# Reading a minibinder's interface with SepF, variant by variant

The starting design is a 90-residue minibinder modelled against SepF, a cell division protein from Nanoarchaeota. It pairs its first strand with a strand of the target and rests its first and third helices on largely hydrophobic side chains. Every structure and binding change described here is a computational prediction, not an observation.

Target sequence: MVSLPFFKKKEEKIGNYIEVVPVEKTEESKILIRVFVLKDSSDVKAIVDTLREGNTIVFIDIREFKKTKDIVELKRVINRIKSVVNAINGDIAGVGGDWIIATPSFVRIWRVKETPEVSLEEK

Starting binder: SIELSEEELKYYGAKGMKLILKALNNGGKKKELTEKEREEIIKELKEIASIFEKSPQKDAILIFPKSGVSIPLSTFISMLKIIIEILENN

This is the structural model for those sequences.
Amino acid sequence: MVSLPFFKKKEEKIGNYIEVVPVEKTEESKILIRVFVLKDSSDVKAIVDTLREGNTIVFIDIREFKKTKDIVELKRVINRIKSVVNAINGDIAGVGGDWIIATPSFVRIWRVKETPEVSLEEK
Amino acid sequence: SIELSEEELKYYGAKGMKLILKALNNGGKKKELTEKEREEIIKELKEIASIFEKSPQKDAILIFPKSGVSIPLSTFISMLKIIIEILENN
Repeated sequence: MVSLPFFKKKEEKIGNYIEVVPVEKTEESKILIRVFVLKDSSDVKAIVDTLREGNTIVFIDIREFKKTKDIVELKRVINRIKSVVNAINGDIAGVGGDWIIATPSFVRIWRVKETPEVSLEEK
Repeated sequence: SIELSEEELKYYGAKGMKLILKALNNGGKKKELTEKEREEIIKELKEIASIFEKSPQKDAILIFPKSGVSIPLSTFISMLKIIIEILENN
């Protein structure tokens, strides 16, 4: 019935690379994805530089930053990333408390419905 | 636990990435997802996440040449779950 080998503390990996290629070629896939681990504020430069390329969805793991930095520093870093996202007309959202997703302009993150009323009378 | 063949890892990895990009309205989207499409994506993402979670191959690294990224399977599972959360709650 259950005959699993119990693997718990094995750390010989490397060389377990599995290339996932699409079965069908598509020429439309120029959207890149990057995964960053945010450890301190110096990591922000690589993140925002990537966002400025305008074709990359960025997943940011903020767990390490939260473990070592206070909330004021976290807000400052998030505000800097948000400022760049706004400048490129992209989108940004926190997910689950431990992740931030930031996107270029052609990608929108699903969000709660709020009532936008800002641009009703503007010209 | 269920060890996945290389073909299964490729299949579910590719399917999972395609669903992630579709859920994020990946660039140039013409139409938003319908409610049926959203529910279908959630269902499929949950199936893939479950399949990968049951696999002992947590140290496998999936290479996605079209997306330009290499992702450990454990991280990819986290990404699948993030998208599920986005679609269910927001």

Binder Ile61 and Ile63 form backbone hydrogen bonds along target Asn16, Ile18 and Val20, while the third helix covers target Phe59, Val95, Trp99 and Ile101. Each variant makes replacements in the best binder so far, called the template, and is compared with it.

## Asp59His/Phe64Val

Does Asp59His/Phe64Val raise predicted binding? It doesn't; it lowers it. In the template, binder Phe64 lies against target Val20, and binder Asp59 grazes target Asn16. The smaller valine may give up useful packing, but the variant cannot be placed reliably, and either replacement could be responsible.

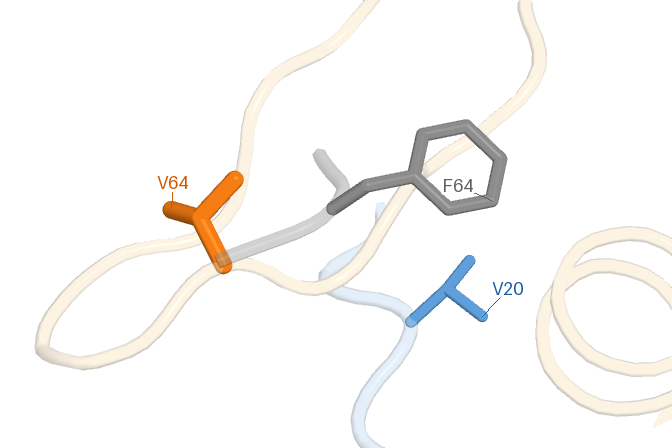
Phe64Val overlaid on the template's pose, with the old side chain gray, the new one orange and target Val20 blue. Here and below, any dashes link polar atoms that lie close in one sampled model; the discussion ignores those that don't recur across predictions.

## Gly13Val

Could Gly13Val give the binder a tighter hold? No, the predicted hold is looser. Gly13, in the first helix, just reaches target Val20. A branched side chain may crowd that spot, though the variant has no dependable pose to confirm it.

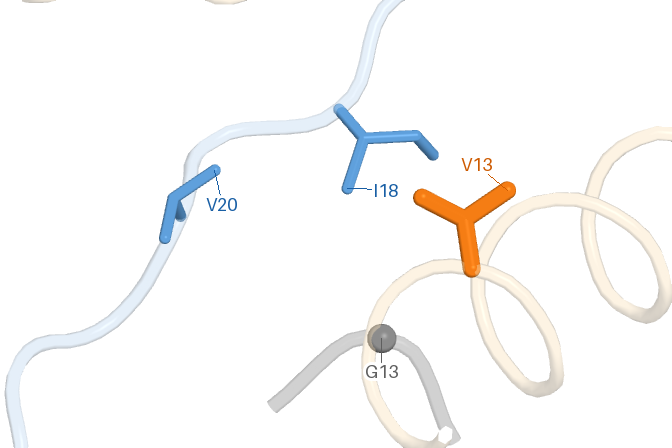
Gly13Val beside target Ile18 and Val20.

## Ile82Val

Is Ile82Val favorable or unfavorable for binding? Strongly favorable in the prediction, and it enters the template. This third-helix position touches target Phe59, Val95, Trp99 and Ile101 both before and after. Elsewhere, binder Ser67 and Val69 now reach target Ile33, and binder Ile83 reaches target Phe59. Shedding one carbon plausibly lets the binder settle closer while keeping the patch covered.

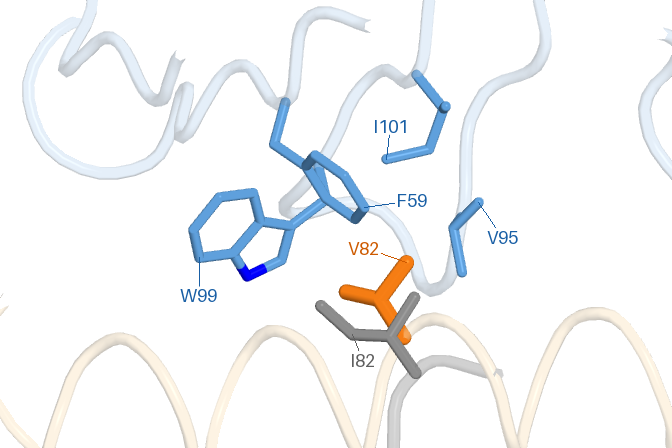
Ile82Val among target Phe59, Val95, Trp99 and Ile101.

## Glu32Pro/Ser78Asp

Is the binder worse than the template after Glu32Pro/Ser78Asp? No, it is predicted to bind better, and both replacements carry forward. On the third helix, Asp78 keeps serine's contact with target Trp99 and adds a salt bridge to target Arg63. Loop residue 32 loses a faint contact with target Trp110. The charge pair is the likelier explanation, but neither replacement is tested alone.

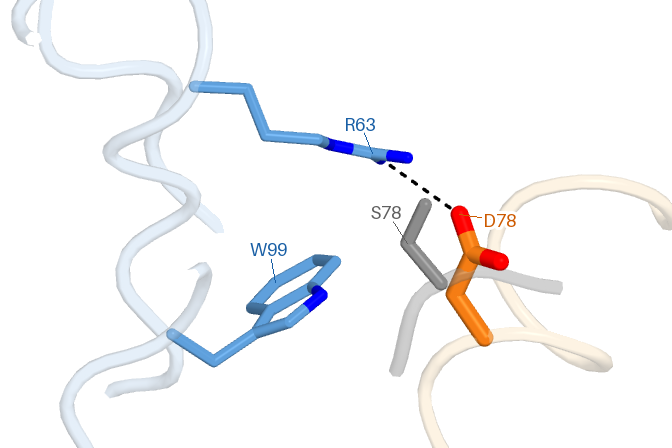
Ser78Asp with target Arg63 and Trp99.

## Lys18Arg/Asn25Lys/Glu85Asn/Leu87Val

If the binder carried these four replacements, would binding get stronger? No, it would be expected to weaken. Binder Lys18, in the first helix, forms a salt bridge with target Glu24 that arginine fails to keep despite its matching charge. The other three positions retain their contacts, so the lost bridge is a plausible cause.

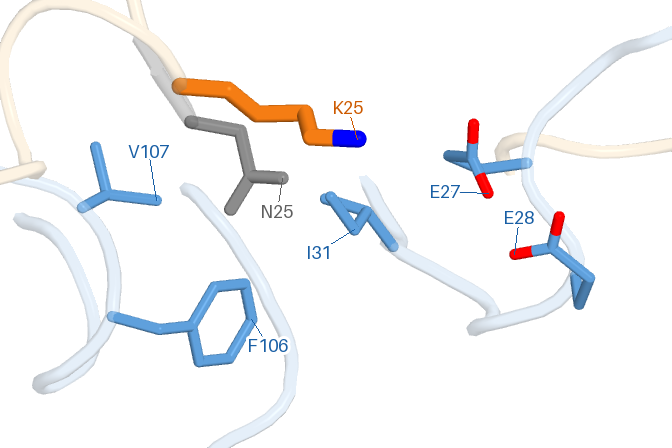
Asn25Lys near target Ile31, Phe106 and Val107.

## Leu62Thr/Leu87Phe

Does Leu62Thr/Leu87Phe raise binding? It doesn't; predicted binding falls sharply. In the template, strand residue Leu62 rests on target Ile18 and Val20, while binder Leu87 brushes target Trp110. Small, polar threonine probably suits the two aliphatic partners poorly, although no reliable pose emerges and the phenylalanine may contribute.

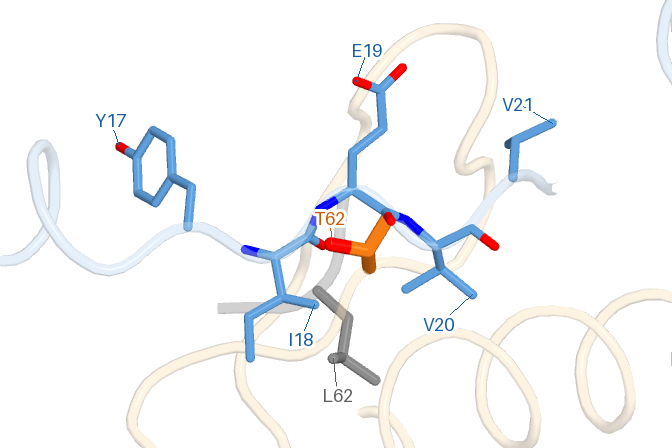
Leu62Thr overlaid on the template's pose, along target Tyr17 to Val21.

## Gly13Ser/Ile20Val/Asp59Leu/Ser67Arg

Could this combination tighten the hold? No, the computed hold is much looser. Binder Ser67 sits in a loop and shares a backbone hydrogen bond with target Ile33, whereas the other three positions only skim the target. A bulky arginine might disrupt that pairing, or position 13 might again be crowded; the pose is too uncertain to tell.

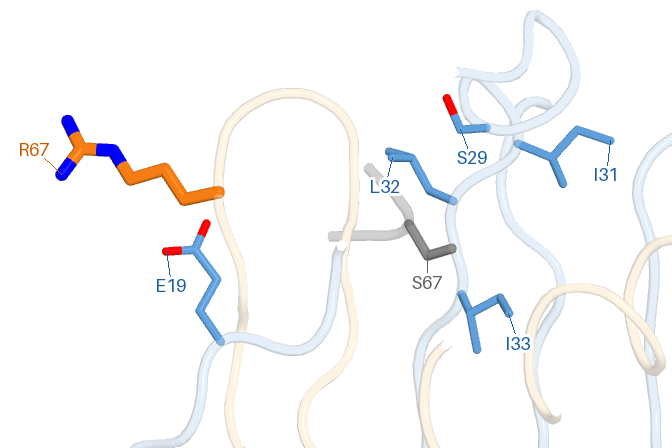
Ser67Arg overlaid on the template's pose, near target Ile31, Leu32 and Ile33.

## Glu6Ile/Lys18Thr/Ile63Leu/Ile86Arg

Is this set favorable or unfavorable? Strongly unfavorable for predicted binding. Binder Ile86 lies against target Val95 and Ile109, an awkward setting for a charge, and threonine cannot reproduce binder Lys18's salt bridge. The contacts of binder Glu6 with target Ile18 and binder Ile63 with target Tyr17 may also suffer. No trustworthy pose is available to check.

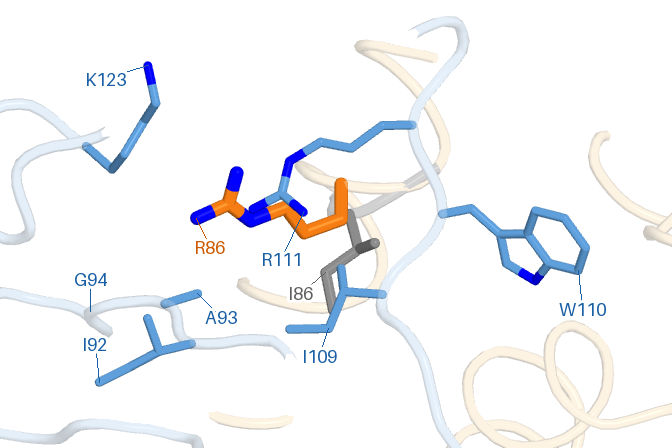
Ile86Arg near target Gly94, Ile109 and Trp110.

## Lys10Asn

Is the binder worse after Lys10Asn? Yes, it is predicted to bind far worse. This first-helix lysine lies along target Ile18 and Glu19; asparagine instead touches target Val20 and hydrogen-bonds to the backbone of target Val21. The new bond apparently cannot make up for the packing of lysine's long side chain.

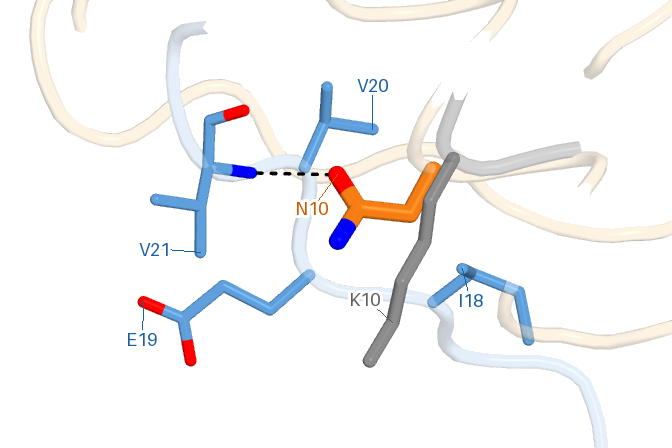
Lys10Asn with target Ile18, Glu19, Val20 and Val21.

## Ile63Phe

If the binder carried Ile63Phe, would binding strengthen? No, modelled binding would weaken greatly. The position keeps its backbone hydrogen bonds, but its side chain leaves target Tyr17 for Glu19, and binder Ser67 loses its grip on target Ile33. The larger ring seems to fit poorly and unsettle the following loop.

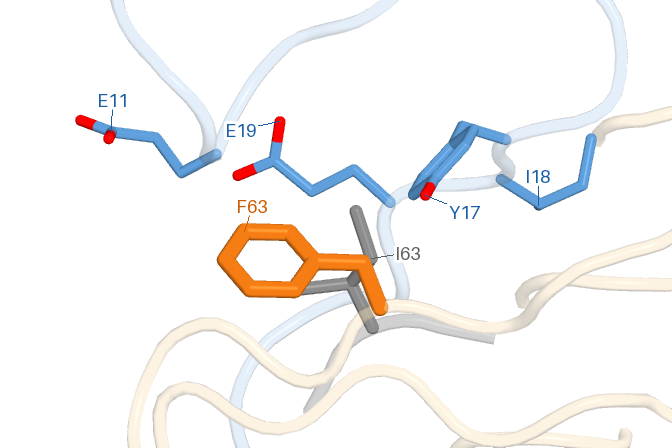
Ile63Phe beside target Tyr17, Ile18 and Glu19.

## Arg38Lys

Does Arg38Lys raise binding? It doesn't; it lowers predicted binding a great deal. Arg38, in the second helix, leans on target Trp110, while lysine finds no lasting partner. Since the charge is unchanged, arginine's reach and flat guanidinium group may be what suit the aromatic ring.

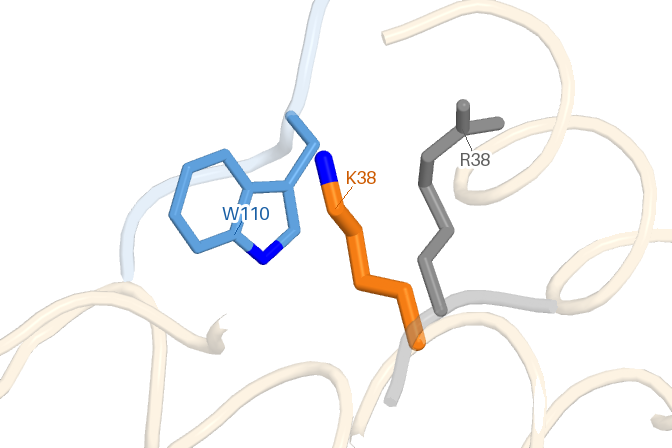
Arg38Lys with target Trp110.

## Ile63Ser/Glu85Val

Could Ile63Ser/Glu85Val give a tighter hold? No, the predicted hold stays similar, and the template stands. Binder Ser63 preserves the strand pairing and the contact with target Tyr17, adding a hydrogen bond to that tyrosine, which may offset its smaller size. Binder position 85 still touches target Val95.

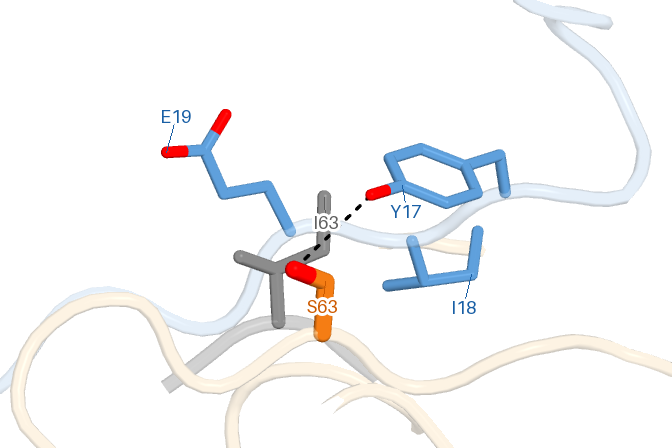
Ile63Ser beside target Tyr17, Ile18 and Glu19.

## Lys29Gln/Asp59Trp/Lys66Phe/Leu87Val

Are these replacements favorable or unfavorable? Very unfavorable, by prediction. All four original residues make only glancing contacts. Binder Phe66 now settles on target Pro22, binder Trp59 and Val87 remain marginal, and binder position 29 loses touch with target Arg108. These small shifts do not explain so large a drop.

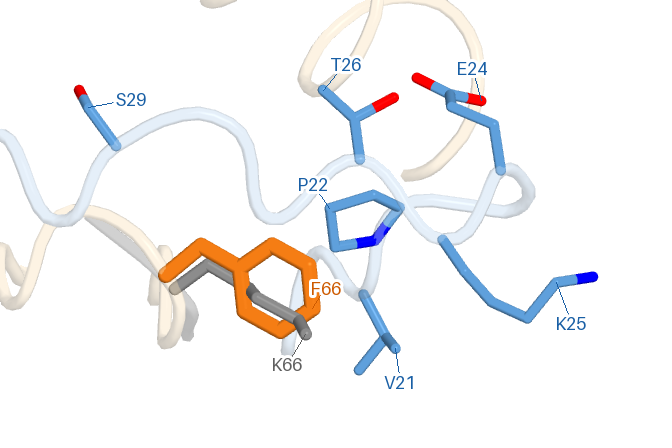
Lys66Phe near target Val21, Pro22 and Glu24.

## Ala14Ile/Lys30Asn/Lys66Thr/Asn90Asp

Is this variant a worse binder than the template? Yes, its computed binding is far worse. The original residues touch the target lightly at most, and the variant cannot be placed with confidence. The binder becomes more negative and its first helix gains bulk, but the contacts point to no clear cause.

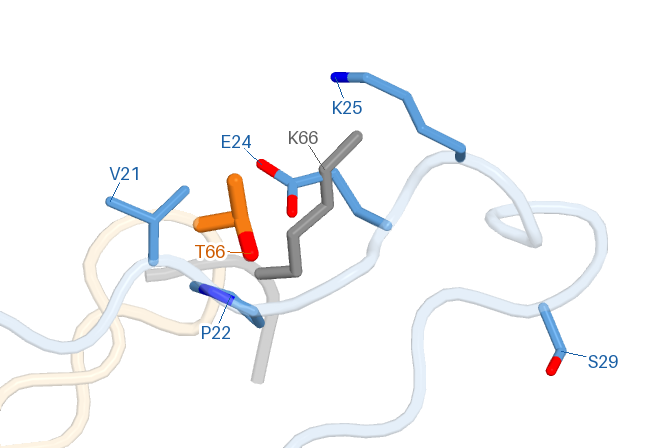
Lys66Thr near target Val21, Pro22 and Glu24.

## Ile61His/Phe64Asp/Lys66Asn/Val82Ile

If the binder carried this set, would binding get stronger? No, it is predicted to weaken severely. The pose shifts: binder position 61 trades backbone bonds with target Asn16 and Ile18 for bonds with target Phe7 and Lys8, and binder positions 62 and 64 both leave target Val20. The disturbed strand and the return of the less favored Ile82 probably both contribute.

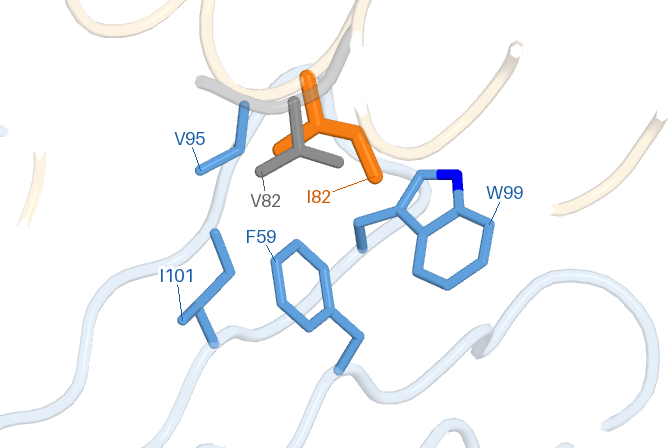
Val82Ile among target Phe59, Val95, Trp99 and Ile101.

## Ser67Thr/Val69Gly/Ile71Arg/Ile86Met

Does this combination raise predicted binding? It does, and it becomes the template. In the binder's second strand, Arg71 exchanges packing against target Val35 for a hydrogen bond to the backbone of target Ile33, while Gly69 gives up contact with that isoleucine. Binder Thr67 keeps serine's contacts, and binder Met86 stays on target Val95 and Ile109. Binder Leu21 and Met79 also pick up target Ile33 and Val35, respectively. This suggests a better overall fit, though no single replacement can take the credit.

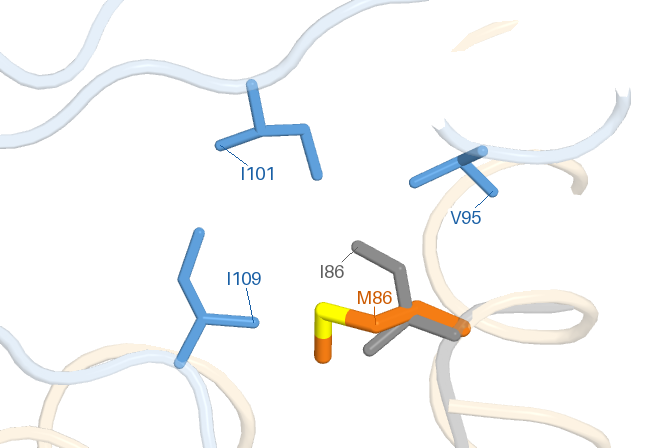
Ile86Met with target Val95, Ile101 and Ile109, the previous binder overlaid on the new pose.

## Asn90Gln

Could Asn90Gln tighten the hold? No, the modelled hold is about the same, so the template keeps asparagine. At the binder's C-terminus, the longer glutamine touches target Trp110 as well as Arg111. A chain end may be too mobile for the extra contact to matter.

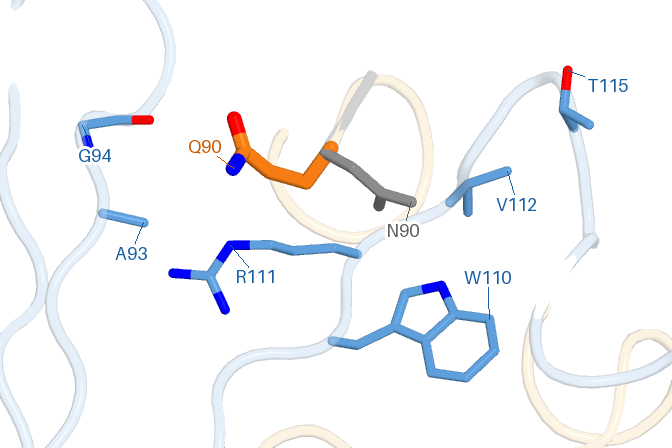
Asn90Gln near target Trp110, Arg111 and Val112.

## The resulting design

The best design carries Glu32Pro/Ser67Thr/Val69Gly/Ile71Arg/Ser78Asp/Ile82Val/Ile86Met. It is predicted to bind far better than the start, with a confidently modelled interface.

Final binder: SIELSEEELKYYGAKGMKLILKALNNGGKKKPLTEKEREEIIKELKEIASIFEKSPQKDAILIFPKTGGSRPLSTFIDMLKVIIEMLENN

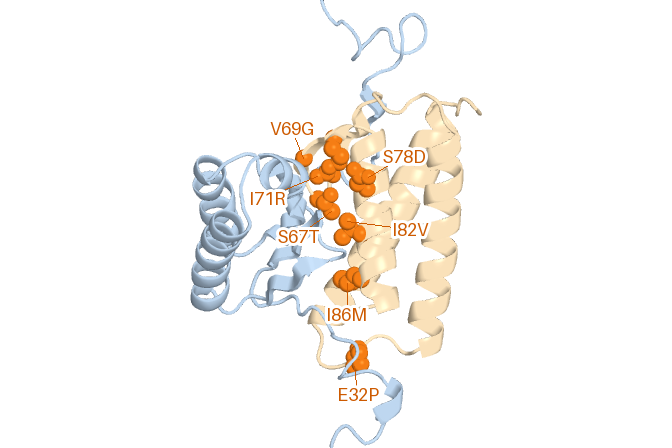
The final complex, with the target pale blue, the binder pale orange and side chains that differ from the start as orange spheres.

## What SepF wants from a binder

The predictions favor a binder strand paired with target Asn16, Ile18 and Val20, with hydrophobic side chains at binder positions 61, 62 and 64. Binder position 63 does best when it stays against target Tyr17, as isoleucine and serine do. Binder Thr67 and Arg71 provide another anchor on the backbone of target Ile33.

On the third helix, they favor compact Val82 against target Phe59, Val95, Trp99 and Ile101. Variants with several replacements also support an acidic residue at 78, facing target Arg63, and a hydrophobic one at 86.

Binder Lys10, Gly13 and Arg38 are best kept, although Arg38 is not among the final model's contacts, where binder Pro32 meets target Trp110. The predictions discourage extra bulk at binder positions 13, 63 and 82 and, less certainly, polar or charged side chains at 62, 64 and 86.